The target is a DUF6895 domain-containing protein from the bacterium Lacticaseibacillus sharpeae: MDAYVITHSVFYMTDSGTQMITDRHLRKSIRLLLIAIIANNYLEENIDILAEAILGLCFIQPDKVEMSFIDSAIEYILSKQNLDGSFYGPKSNELRNLSEFEKKYHTTLVVLGVLNAYKRKEYSSNY
The binder is a nanobody, and its starting sequence is: QVQLQESGGGLVQPGGSLRLSCAASGSISNYYFVGWYRQAPGKQREPVAISTRSGDTDYAEPVKGRFTISRDNAQNKVYLQMNSLKPEDTAVYYCWLAKPGPLPFSWGQGTQVTVSS

Co-folded model of the target and the binder:
Amino acid sequence: MDAYVITHSVFYMTDSGTQMITDRHLRKSIRLLLIAIIANNYLEENIDILAEAILGLCFIQPDKVEMSFIDSAIEYILSKQNLDGSFYGPKSNELRNLSEFEKKYHTTLVVLGVLNAYKRKEYSSNY
Amino acid sequence: QVQLQESGGGLVQPGGSLRLSCAASGSISNYYFVGWYRQAPGKQREPVAISTRSGDTDYAEPVKGRFTISRDNAQNKVYLQMNSLKPEDTAVYYCWLAKPGPLPFSWGQGTQVTVSS
Repeated sequence: MDAYVITHSVFYMTDSGTQMITDRHLRKSIRLLLIAIIANNYLEENIDILAEAILGLCFIQPDKVEMSFIDSAIEYILSKQNLDGSFYGPKSNELRNLSEFEKKYHTTLVVLGVLNAYKRKEYSSNY
Repeated sequence: QVQLQESGGGLVQPGGSLRLSCAASGSISNYYFVGWYRQAPGKQREPVAISTRSGDTDYAEPVKGRFTISRDNAQNKVYLQMNSLKPEDTAVYYCWLAKPGPLPFSWGQGTQVTVSS
């Protein structure tokens, strides 16, 4: 199964984090799959799917253990930040005839989404 | 950080079974998650199975009901029992472990599984 199918399904089902997935079995299965995707893509040069998996996990109310993995993955993602603050997309995009903007824009937006969702969880930690 | 080495791969006919082993260089009892992923030539890495320390498991849809993940903390091993194998299961299979903290993941070197008539 394509990892982007899983992450995009979470974005759809949660309306980009504004709604909860109420089925507890589905939430548990999705969490385990997102952890697996993070593991599969951790320390890879391509951070796009890693960032999407973290964003998906943020949208489904991660527990303390899962937040620790999110913390570590965000630290890795930030280590890949370009001097202008952007992030390159998949390595396959680097082999295409794409402009610098097209190589960066999607992954940069996803990482901004991660940072925003992560910041919201810190401010909402009083649940 | 433990090192991981997979074994048990090989050539098998459709409908056959294989049991993959993943040997760790040290204790795995501290790892919250264990899992397997696979990668076929020209394809993206895809999750196969995951297990928590408390024994919860999940599987990718293509392998549900056919594959079983297990762990043996005493022998520091993780297993993947693969039954009813199909040509679509042909890939290199990798085990992984995860715990909280810095450098949270450890990955194996991979073992080839080939399902062909």

Where does the nanobody sit? It lies mostly across helices of the target, over a greasy patch made by Leu32, Ile35, Ala36, Ala39 and Phe69. Around that patch are the basic residues Lys28 and Arg31, the acidic Asp63 and Glu66, and a loop carrying Tyr42 and Leu43. The binder reaches it with all three CDR loops and some framework residues. Binder residues are counted straight along the chain, not by an antibody scheme. Both the structures and the verdicts are computed, not measured: better or worse reflects how a structure prediction model rates each variant's interface.

What happens when the binder's Trp96 to Tyr is the only replacement? Trp96, in CDR3, lies against the target's Ala36 and Ala39. The design is predicted to bind worse, so Trp96 stays. Tyr96 keeps Ala39 but loses Ala36, and as the pose shifts, the binder's Asp58 gives up its hydrogen bond to Ser29. The smaller ring probably covers less of this greasy surface.

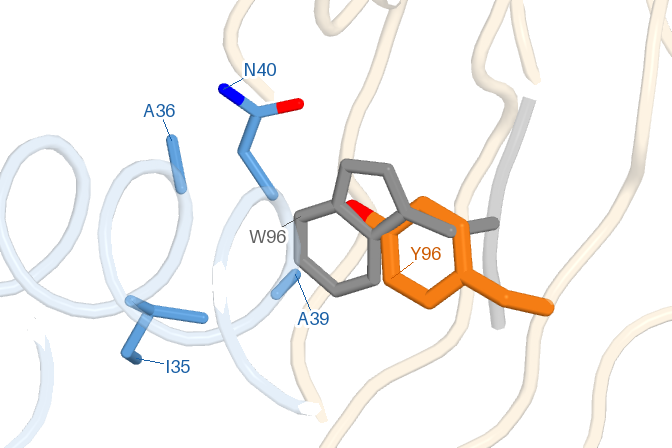
Trp96 to Tyr, with the old side chain in gray, the new one in orange and the target's Ile35, Ala36, Ala39 and Asn40 in blue. Dashes in these pictures mark polar contacts in a single prediction; some don't hold up in repeat predictions, and the text doesn't count them.

Does the binder's Asp56 need its charge? This CDR2 residue forms a salt bridge with the target's Lys28, and Asp56 to Asn keeps nearly the same size while removing the charge. The replacement is predicted to destabilize the complex, and the best design so far is still the starting one. Asn56 has no lasting contact with the target, and the binder's Arg45 also loses its salt bridge with Glu44. A neutral side chain cannot pair with Lys28 as a charged one does, which is the likely reason.

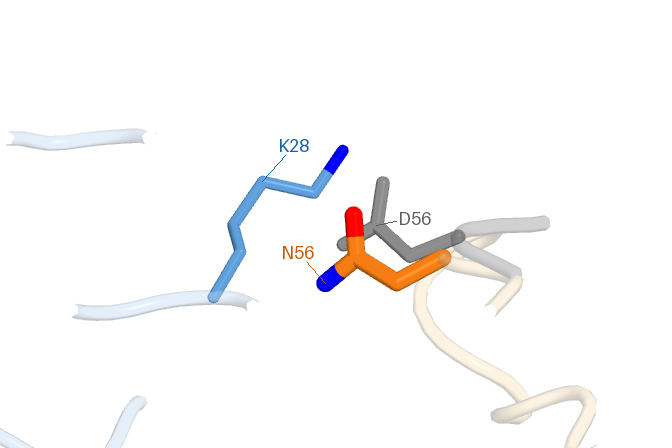
Asp56 to Asn, with the old binder laid onto the new pose and the target's Lys28 shown.

Can three greasy positions be reshaped together? The replacements are Phe33 to Leu in CDR1, Ile50 to Leu in CDR2 and Phe105 to Tyr in CDR3. Phe33 touches the target's Leu32, Ile35 and Phe69; Ile50 touches Leu32 and Ile35; Phe105 reaches Ile38, Ala39, Tyr42 and Phe69. Together they are predicted to bind far worse, and none is kept. The model does not settle on a believable placement, so there are no new contacts to read and no way to say which replacement does the harm.

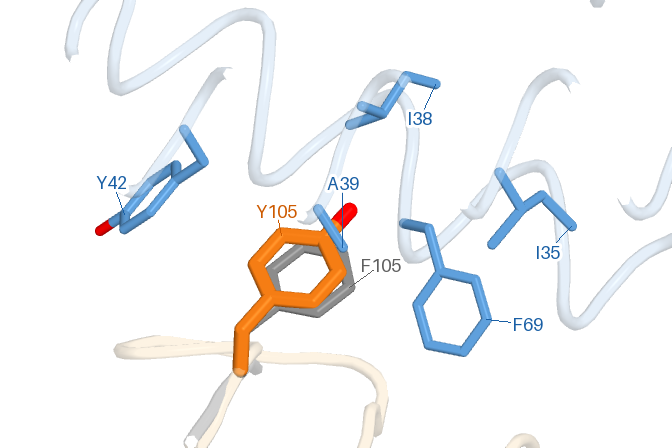
Phe105 to Tyr, near the target's Ile35, Ile38, Ala39, Tyr42 and Phe69.

What if Asp58 to Pro, Pro104 to Ile and Phe105 to Thr are made at once? Asp58 hydrogen-bonds to the target's Ser29 and also touches Leu32. Pro104 rests on Tyr42, Phe69 and Ser72, beside the broad contact made by Phe105. The complex is predicted to be strongly destabilized, and the starting design remains the one to beat. Again the modelled pose is too uncertain to supply contacts. Proline cannot replace aspartate's polar contact and threonine is much smaller than phenylalanine, so either could contribute, but the trio does not separate them.

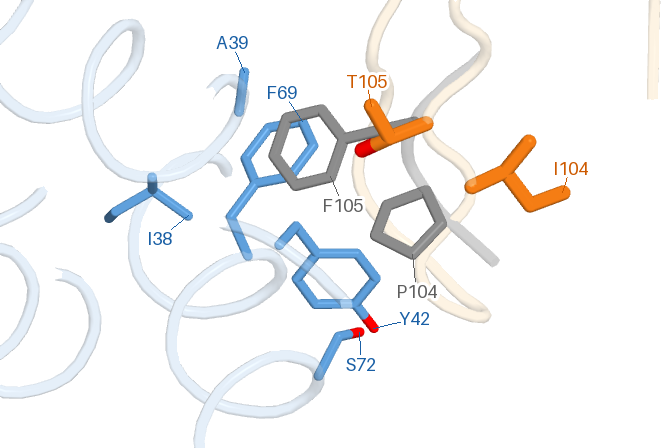
Phe105 to Thr and Pro104 to Ile, with the variant laid onto the earlier design's pose, near the target's Ile38, Ala39, Tyr42, Phe69 and Ser72.

Could extra aromatic rings in CDR3 make up for a lost charge in CDR2? This design combines Asp56 to Thr, Pro100 to Tyr and Pro104 to Phe. Asp56 holds Lys28, Pro100 touches Ser68, and Pro104 touches Tyr42, Phe69 and Ser72. The prediction is far worse binding, so all three are dropped. Tyr100 does gain ground, meeting Ser68, Phe69 and Ser72, but Thr56 finds no steady partner and Phe104 only grazes Tyr42. Losing the charge opposite Lys28 may matter here as it seems to with Asn56, though the three effects are mixed.

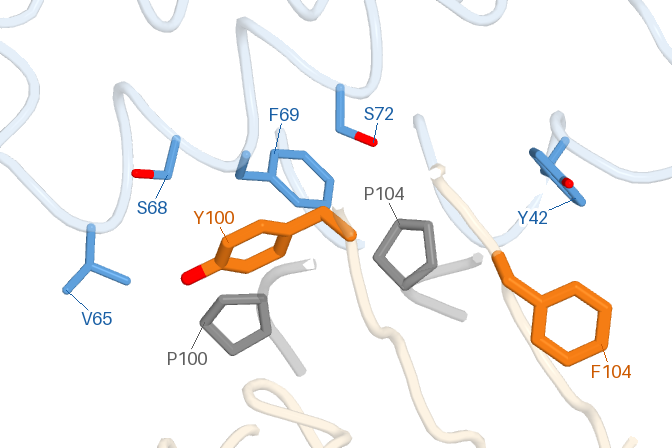
Pro104 to Phe and Pro100 to Tyr, near the target's Tyr42, Val65, Ser68, Phe69 and Ser72.

How much does one hydroxyl group matter in CDR1? Here Tyr32 to Phe removes one while Phe33 to Tyr adds one next door, along with Ile50 to Leu. Tyr32 touches the target's Val65, Phe33 covers Leu32, Ile35 and Phe69, and Ile50 sits on Leu32 and Ile35. The design is predicted to bind about equally well, which is not enough to displace the best design so far. Phe32 now reaches Val65, Ser68 and Phe69, Tyr33 meets Ile35, Glu66 and Phe69, and Leu50 keeps both old neighbors. The side chains remain largely greasy, which probably lets the patch tolerate the exchange, even though Arg45 loses its polar contacts.

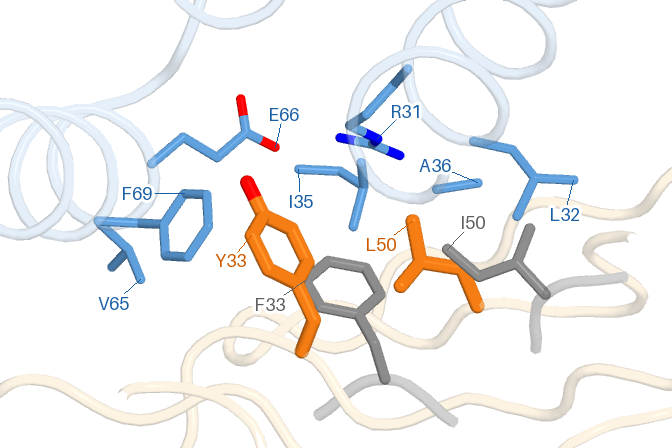
Phe33 to Tyr and Ile50 to Leu, near the target's Arg31, Leu32, Ile35, Ala36, Val65, Glu66 and Phe69.

Can the binder trade aromatic and acidic groups for simpler ones? The replacements are Tyr32 to Ile, Asp58 to Leu and Phe105 to Gly. They give up a ring on Val65, a hydrogen bond to Ser29, and the wide contact with Ile38, Ala39, Tyr42 and Phe69. The predicted binding is roughly unchanged, and the starting design stays in place. The model reaches this level with a different pose: Ile32 touches Val65, Glu66 and Phe69, Leu58 touches Leu32 and Ala36, and Gly105 has no steady contact. Since the whole arrangement moves, the result says little about any one of the three positions.

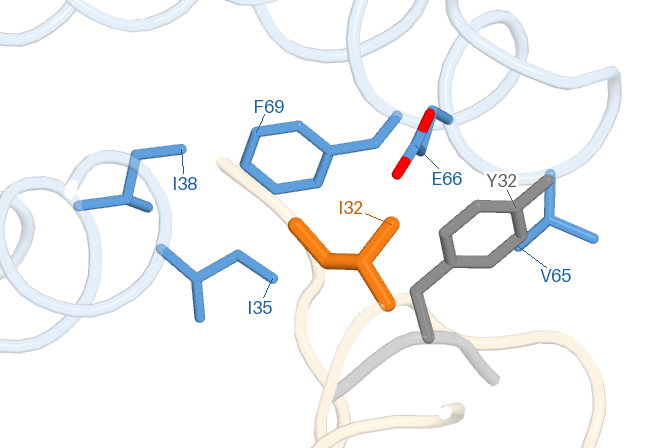
Tyr32 to Ile, with the old binder laid onto the new pose, near the target's Ile35, Ile38, Val65, Glu66 and Phe69.

What does Phe105 contribute when it is changed alone? Phe105 to Ala trims the ring that meets the target's Ile38, Ala39, Tyr42 and Phe69 down to a methyl group. This single replacement is predicted to bind far worse, and Phe105 is retained. No reliable placement emerges, so the new contacts are unknown. The likely cost is the lost aromatic surface, at least while the rest of CDR3 stays as it is; the glycine at this position held level only with two other changes and a new pose.

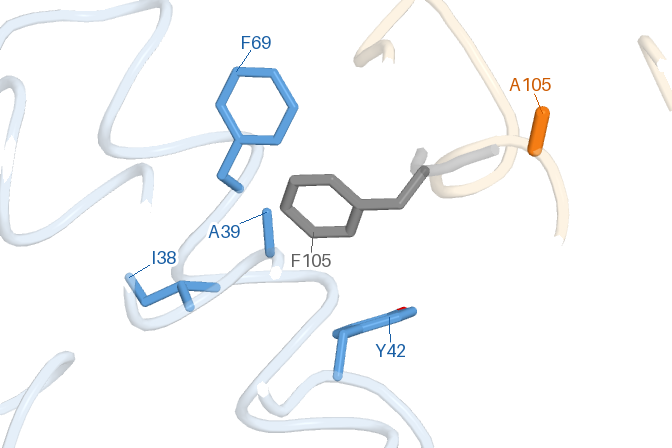
Phe105 to Ala, with the variant laid onto the earlier design's pose, near the target's Ile38, Ala39, Tyr42 and Phe69.

And if Asp56 to Pro is tried by itself? The aspartate's partner is still the target's Lys28. The complex is predicted to be much less stable, so Asp56 remains. The model offers no dependable pose for Pro56. Like asparagine and threonine, proline carries no negative charge for Lys28, and its rigid ring may also disturb the CDR2 loop.

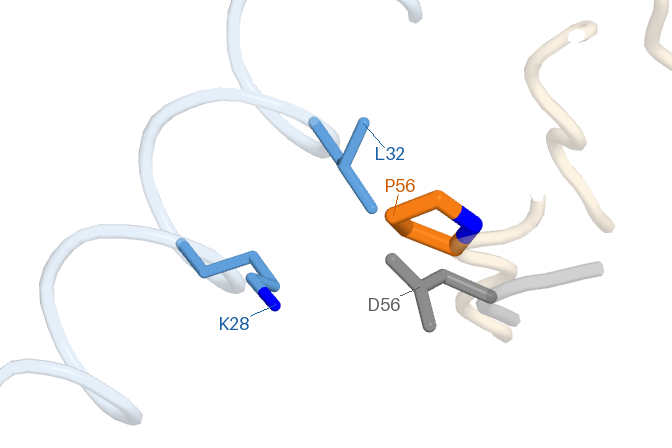
Asp56 to Pro, near the target's Lys28 and Leu32.

Does a CDR3 residue at the margin matter? Lys99 only brushes the target's Phe69, and Lys99 to Gln removes its positive charge. The design is predicted to bind worse, and the lysine is kept. Gln99 makes no lasting contact, but neither did Lys99 make much of one, so the local contacts do not explain the result. The wider shift is more telling: Asp56 loses its salt bridge with Lys28, although Tyr37 gains contact with Ala36.

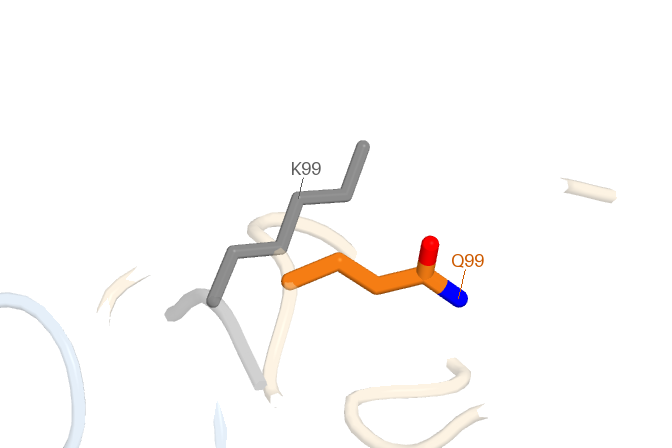
Lys99 to Gln, with the old binder laid onto the new pose and no target residue close enough to be drawn.

What if CDR3 is rebuilt at three places, with Ala98 to Leu, Pro100 to Gly and Phe105 to Ala? Ala98 touches the target's Phe69, Pro100 touches Ser68, and Phe105 covers Ile38, Ala39, Tyr42 and Phe69. This design is predicted to bind better, and all three replacements are carried forward. Leu98 stays on Phe69, Gly100 makes only light contact, and Ala105 keeps Ala39. Meanwhile Tyr32 gains a hydrogen bond to Ser68 and contact with Phe69. Leucine's larger greasy side chain may help offset the lost phenylalanine ring, but the gain belongs to the set, not to any one member.

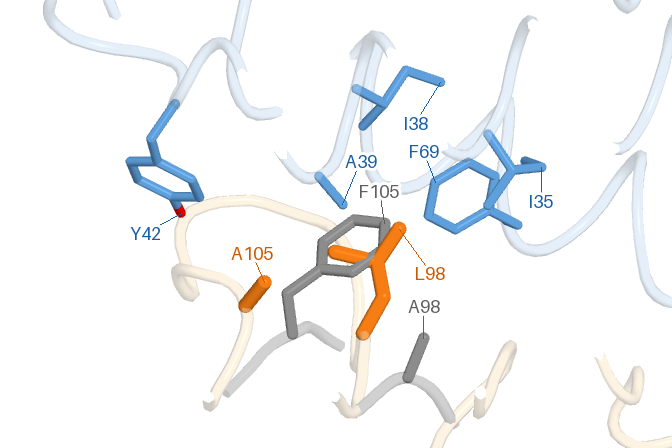
Phe105 to Ala and Ala98 to Leu, near the target's Ile35, Ile38, Ala39, Tyr42 and Phe69.

Can the rebuilt loop take more polar and rigid residues? The replacements are Leu98 to Ser, Gly101 to Lys and Ala105 to Pro. Leu98 lies on Phe69, Gly101 hydrogen-bonds to Ser72 through its own backbone, and Ala105 touches Ala39. Predicted binding drops sharply, so Leu98, Gly101 and Ala105 all stay. There is no trustworthy pose from which to read contacts. Polar serine is a poorer match than leucine for greasy Phe69, which may be part of the cause, but nothing isolates it.

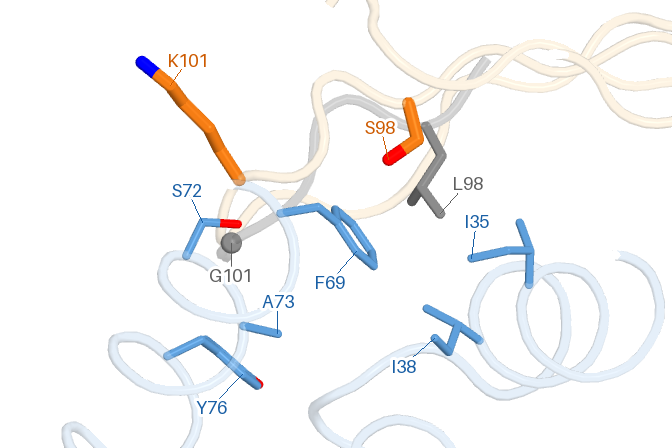
Gly101 to Lys and Leu98 to Ser, with the variant laid onto the earlier design's pose, near the target's Ile35, Ile38, Phe69, Ser72, Ala73 and Tyr76.

Is there room for a bulkier side chain at position 103? Leu103, in CDR3, just grazes the target's Tyr42, and Leu103 to Trp puts a large aromatic group there. The replacement is predicted to stabilize the complex, and Trp103 joins the best design so far. Its own contact is still light, now with Tyr42 and Leu43. Elsewhere Phe33 gains Glu66, Ser54 gains Val65 and Trp107 gains Asn40. The greater size may help the loop sit against the target, though such light contact explains only part of the gain.

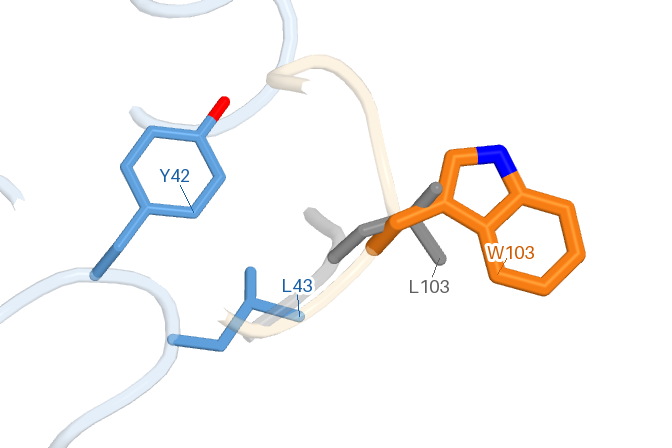
Leu103 to Trp, near the target's Tyr42 and Leu43.

Would a smaller aromatic ring do the same job? Trp103 to Phe tests this, starting from the tryptophan's light touch on Tyr42 and Leu43. The answer is a prediction of worse binding, and Trp103 stays. Phe103 holds no steady contact, and the contacts of Phe33 with Glu66 and Ser54 with Val65 disappear, as does a hydrogen bond from Tyr37 to Asn40. Aromatic character alone seems insufficient; tryptophan's extra size probably matters.

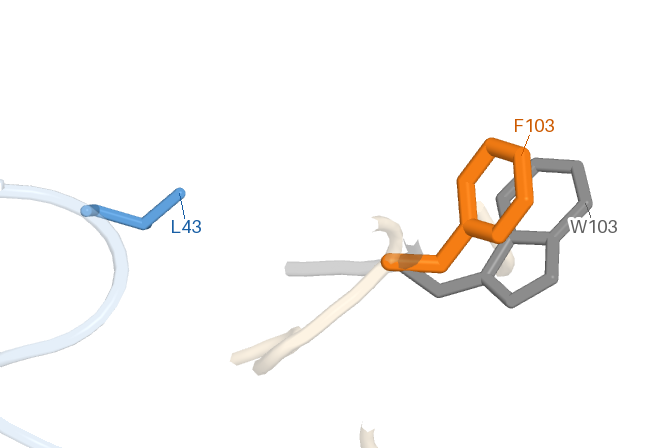
Trp103 to Phe, near the target's Leu43.

What does Tyr32 do in this improved setting? It now touches the target's Val65, Ser68 and Phe69 and hydrogen-bonds to Ser68. Tyr32 to Ile is predicted to bind far worse, so the tyrosine is kept. Ile32 still reaches Ser68 and Phe69 but loses Val65 and the hydrogen bond, and Ser54 loses its hydrogen bond to Asp63. Isoleucine has neither a ring nor a hydroxyl, a likely part of the penalty here, although it was tolerated earlier with two companions in a different pose.

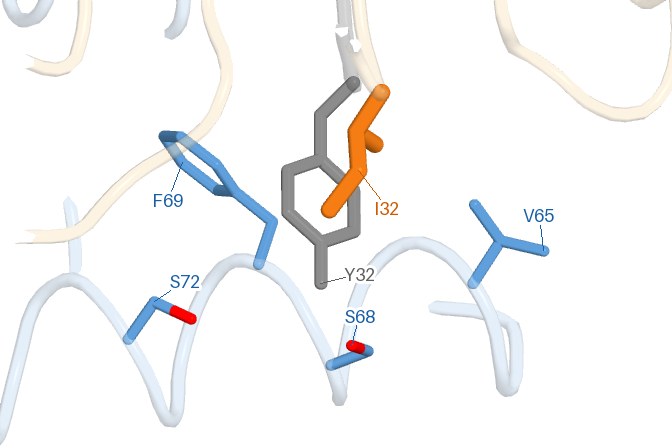
Tyr32 to Ile, near the target's Val65, Ser68, Phe69 and Ser72.

Can more bulk in CDR2 and CDR3 widen the interface? This design brings Thr52 to Tyr, Trp96 to Phe and Gly101 to Ile. Thr52 lightly meets Arg31 and Glu66, Trp96 covers Ile35 and Ala39, and Gly101 offers backbone hydrogen bonds to Tyr42 and Ser72. The set is predicted to destabilize the complex, and the best design so far does not change. Contacts do increase in places: Tyr52 hydrogen-bonds to Arg31, and Ile101 touches Leu50, Phe69, Ala73 and Tyr76. However, Phe96 keeps only Ala39, and the backbone bonds at 101 are gone. Those losses may outweigh the added surface, but the separate shares are unknown.

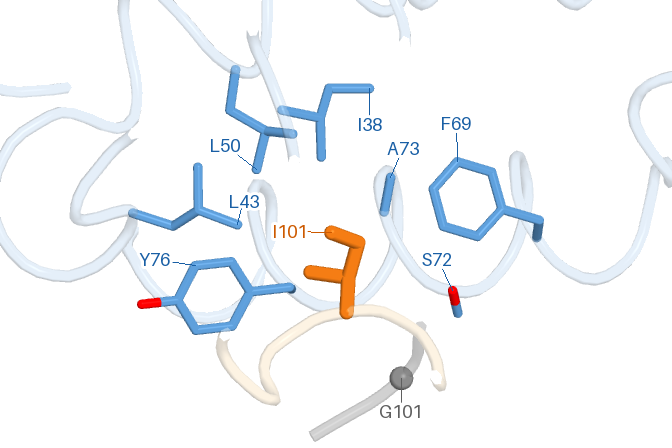
Gly101 to Ile, near the target's Ile38, Leu43, Leu50, Phe69, Ser72, Ala73 and Tyr76.

Does Pro104 suit its place, or would an aromatic residue serve better? Pro104 now lies against Leu43, and Pro104 to Tyr offers a ring and a hydroxyl. The design is predicted to bind worse, and the proline remains. Tyr104 exchanges Leu43 for Tyr42, while Phe33 loses Glu66 and Ser54 loses its hydrogen bond to Asp63. The bulkier side chain may unsettle its surroundings, but the direct contacts merely trade places and do not settle the matter.

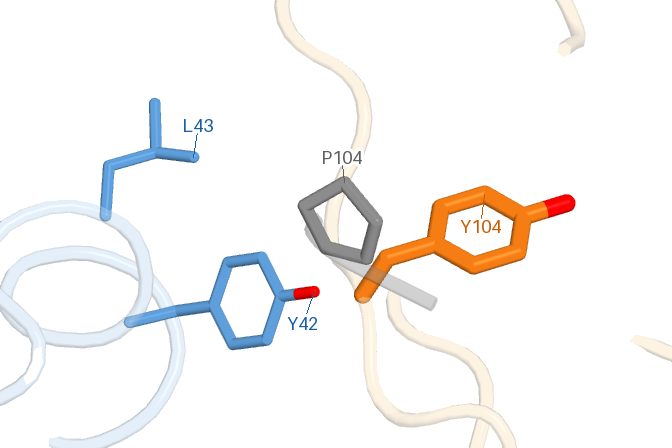
Pro104 to Tyr, near the target's Tyr42 and Leu43.

Which design comes out on top? It is the starting nanobody with Ala98 to Leu, Pro100 to Gly, Leu103 to Trp and Phe105 to Ala. It is predicted to bind far better than the start, with moderate confidence in the modelled interface. Its sequence is: QVQLQESGGGLVQPGGSLRLSCAASGSISNYYFVGWYRQAPGKQREPVAISTRSGDTDYAEPVKGRFTISRDNAQNKVYLQMNSLKPEDTAVYYCWLLKGGPWPASWGQGTQVTVSS

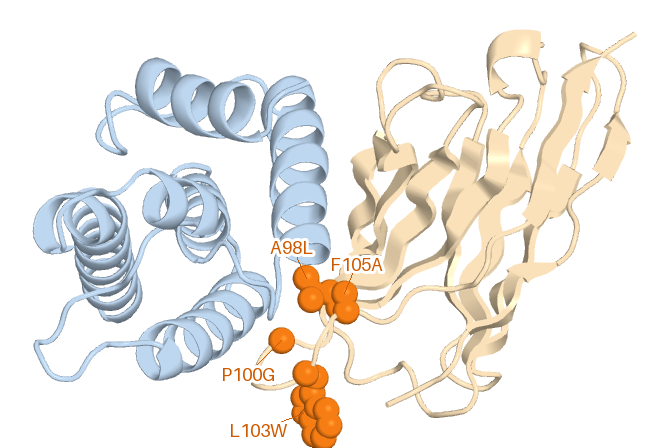
The whole final complex, with the target in pale blue, the binder in pale orange and the side chains that differ from the start as orange spheres.

So what does this target want from a binder? The predictions favor a greasy, partly aromatic center with negative charge at its basic edge. Trp96 suits Ile35 and Ala39: tyrosine alone lowers the prediction, and phenylalanine does so in company. Phe33 and Ile50 also cover the greasy patch, but they are changed only in groups, so their exact needs stay open. Tyr32 adds a ring and a hydrogen bond near Val65, Ser68 and Phe69, and is worth keeping in the final setting.

At the basic edge, Asp56 and Asp58 face Lys28 and Arg31 in the final model. The case for a negative charge is strongest at 56, where asparagine, threonine and proline all accompany poorer predictions; at 58 the evidence is mixed and comes only from combinations. In CDR3, the predictions favor a large tryptophan at 103, over both leucine and phenylalanine, and a compact proline at 104. Leu98, Gly100 and Ala105 work as a set, while alanine at 105 alone fares badly in the original loop. Gly101 contributes through its backbone, and both designs that replace it do worse, though never in isolation.

What is best avoided, then, is neutralizing position 56, shrinking Trp96 or Trp103, or judging a CDR3 replacement apart from its neighbors. Added contacts are no guarantee either: several designs gain some and are still predicted to bind worse.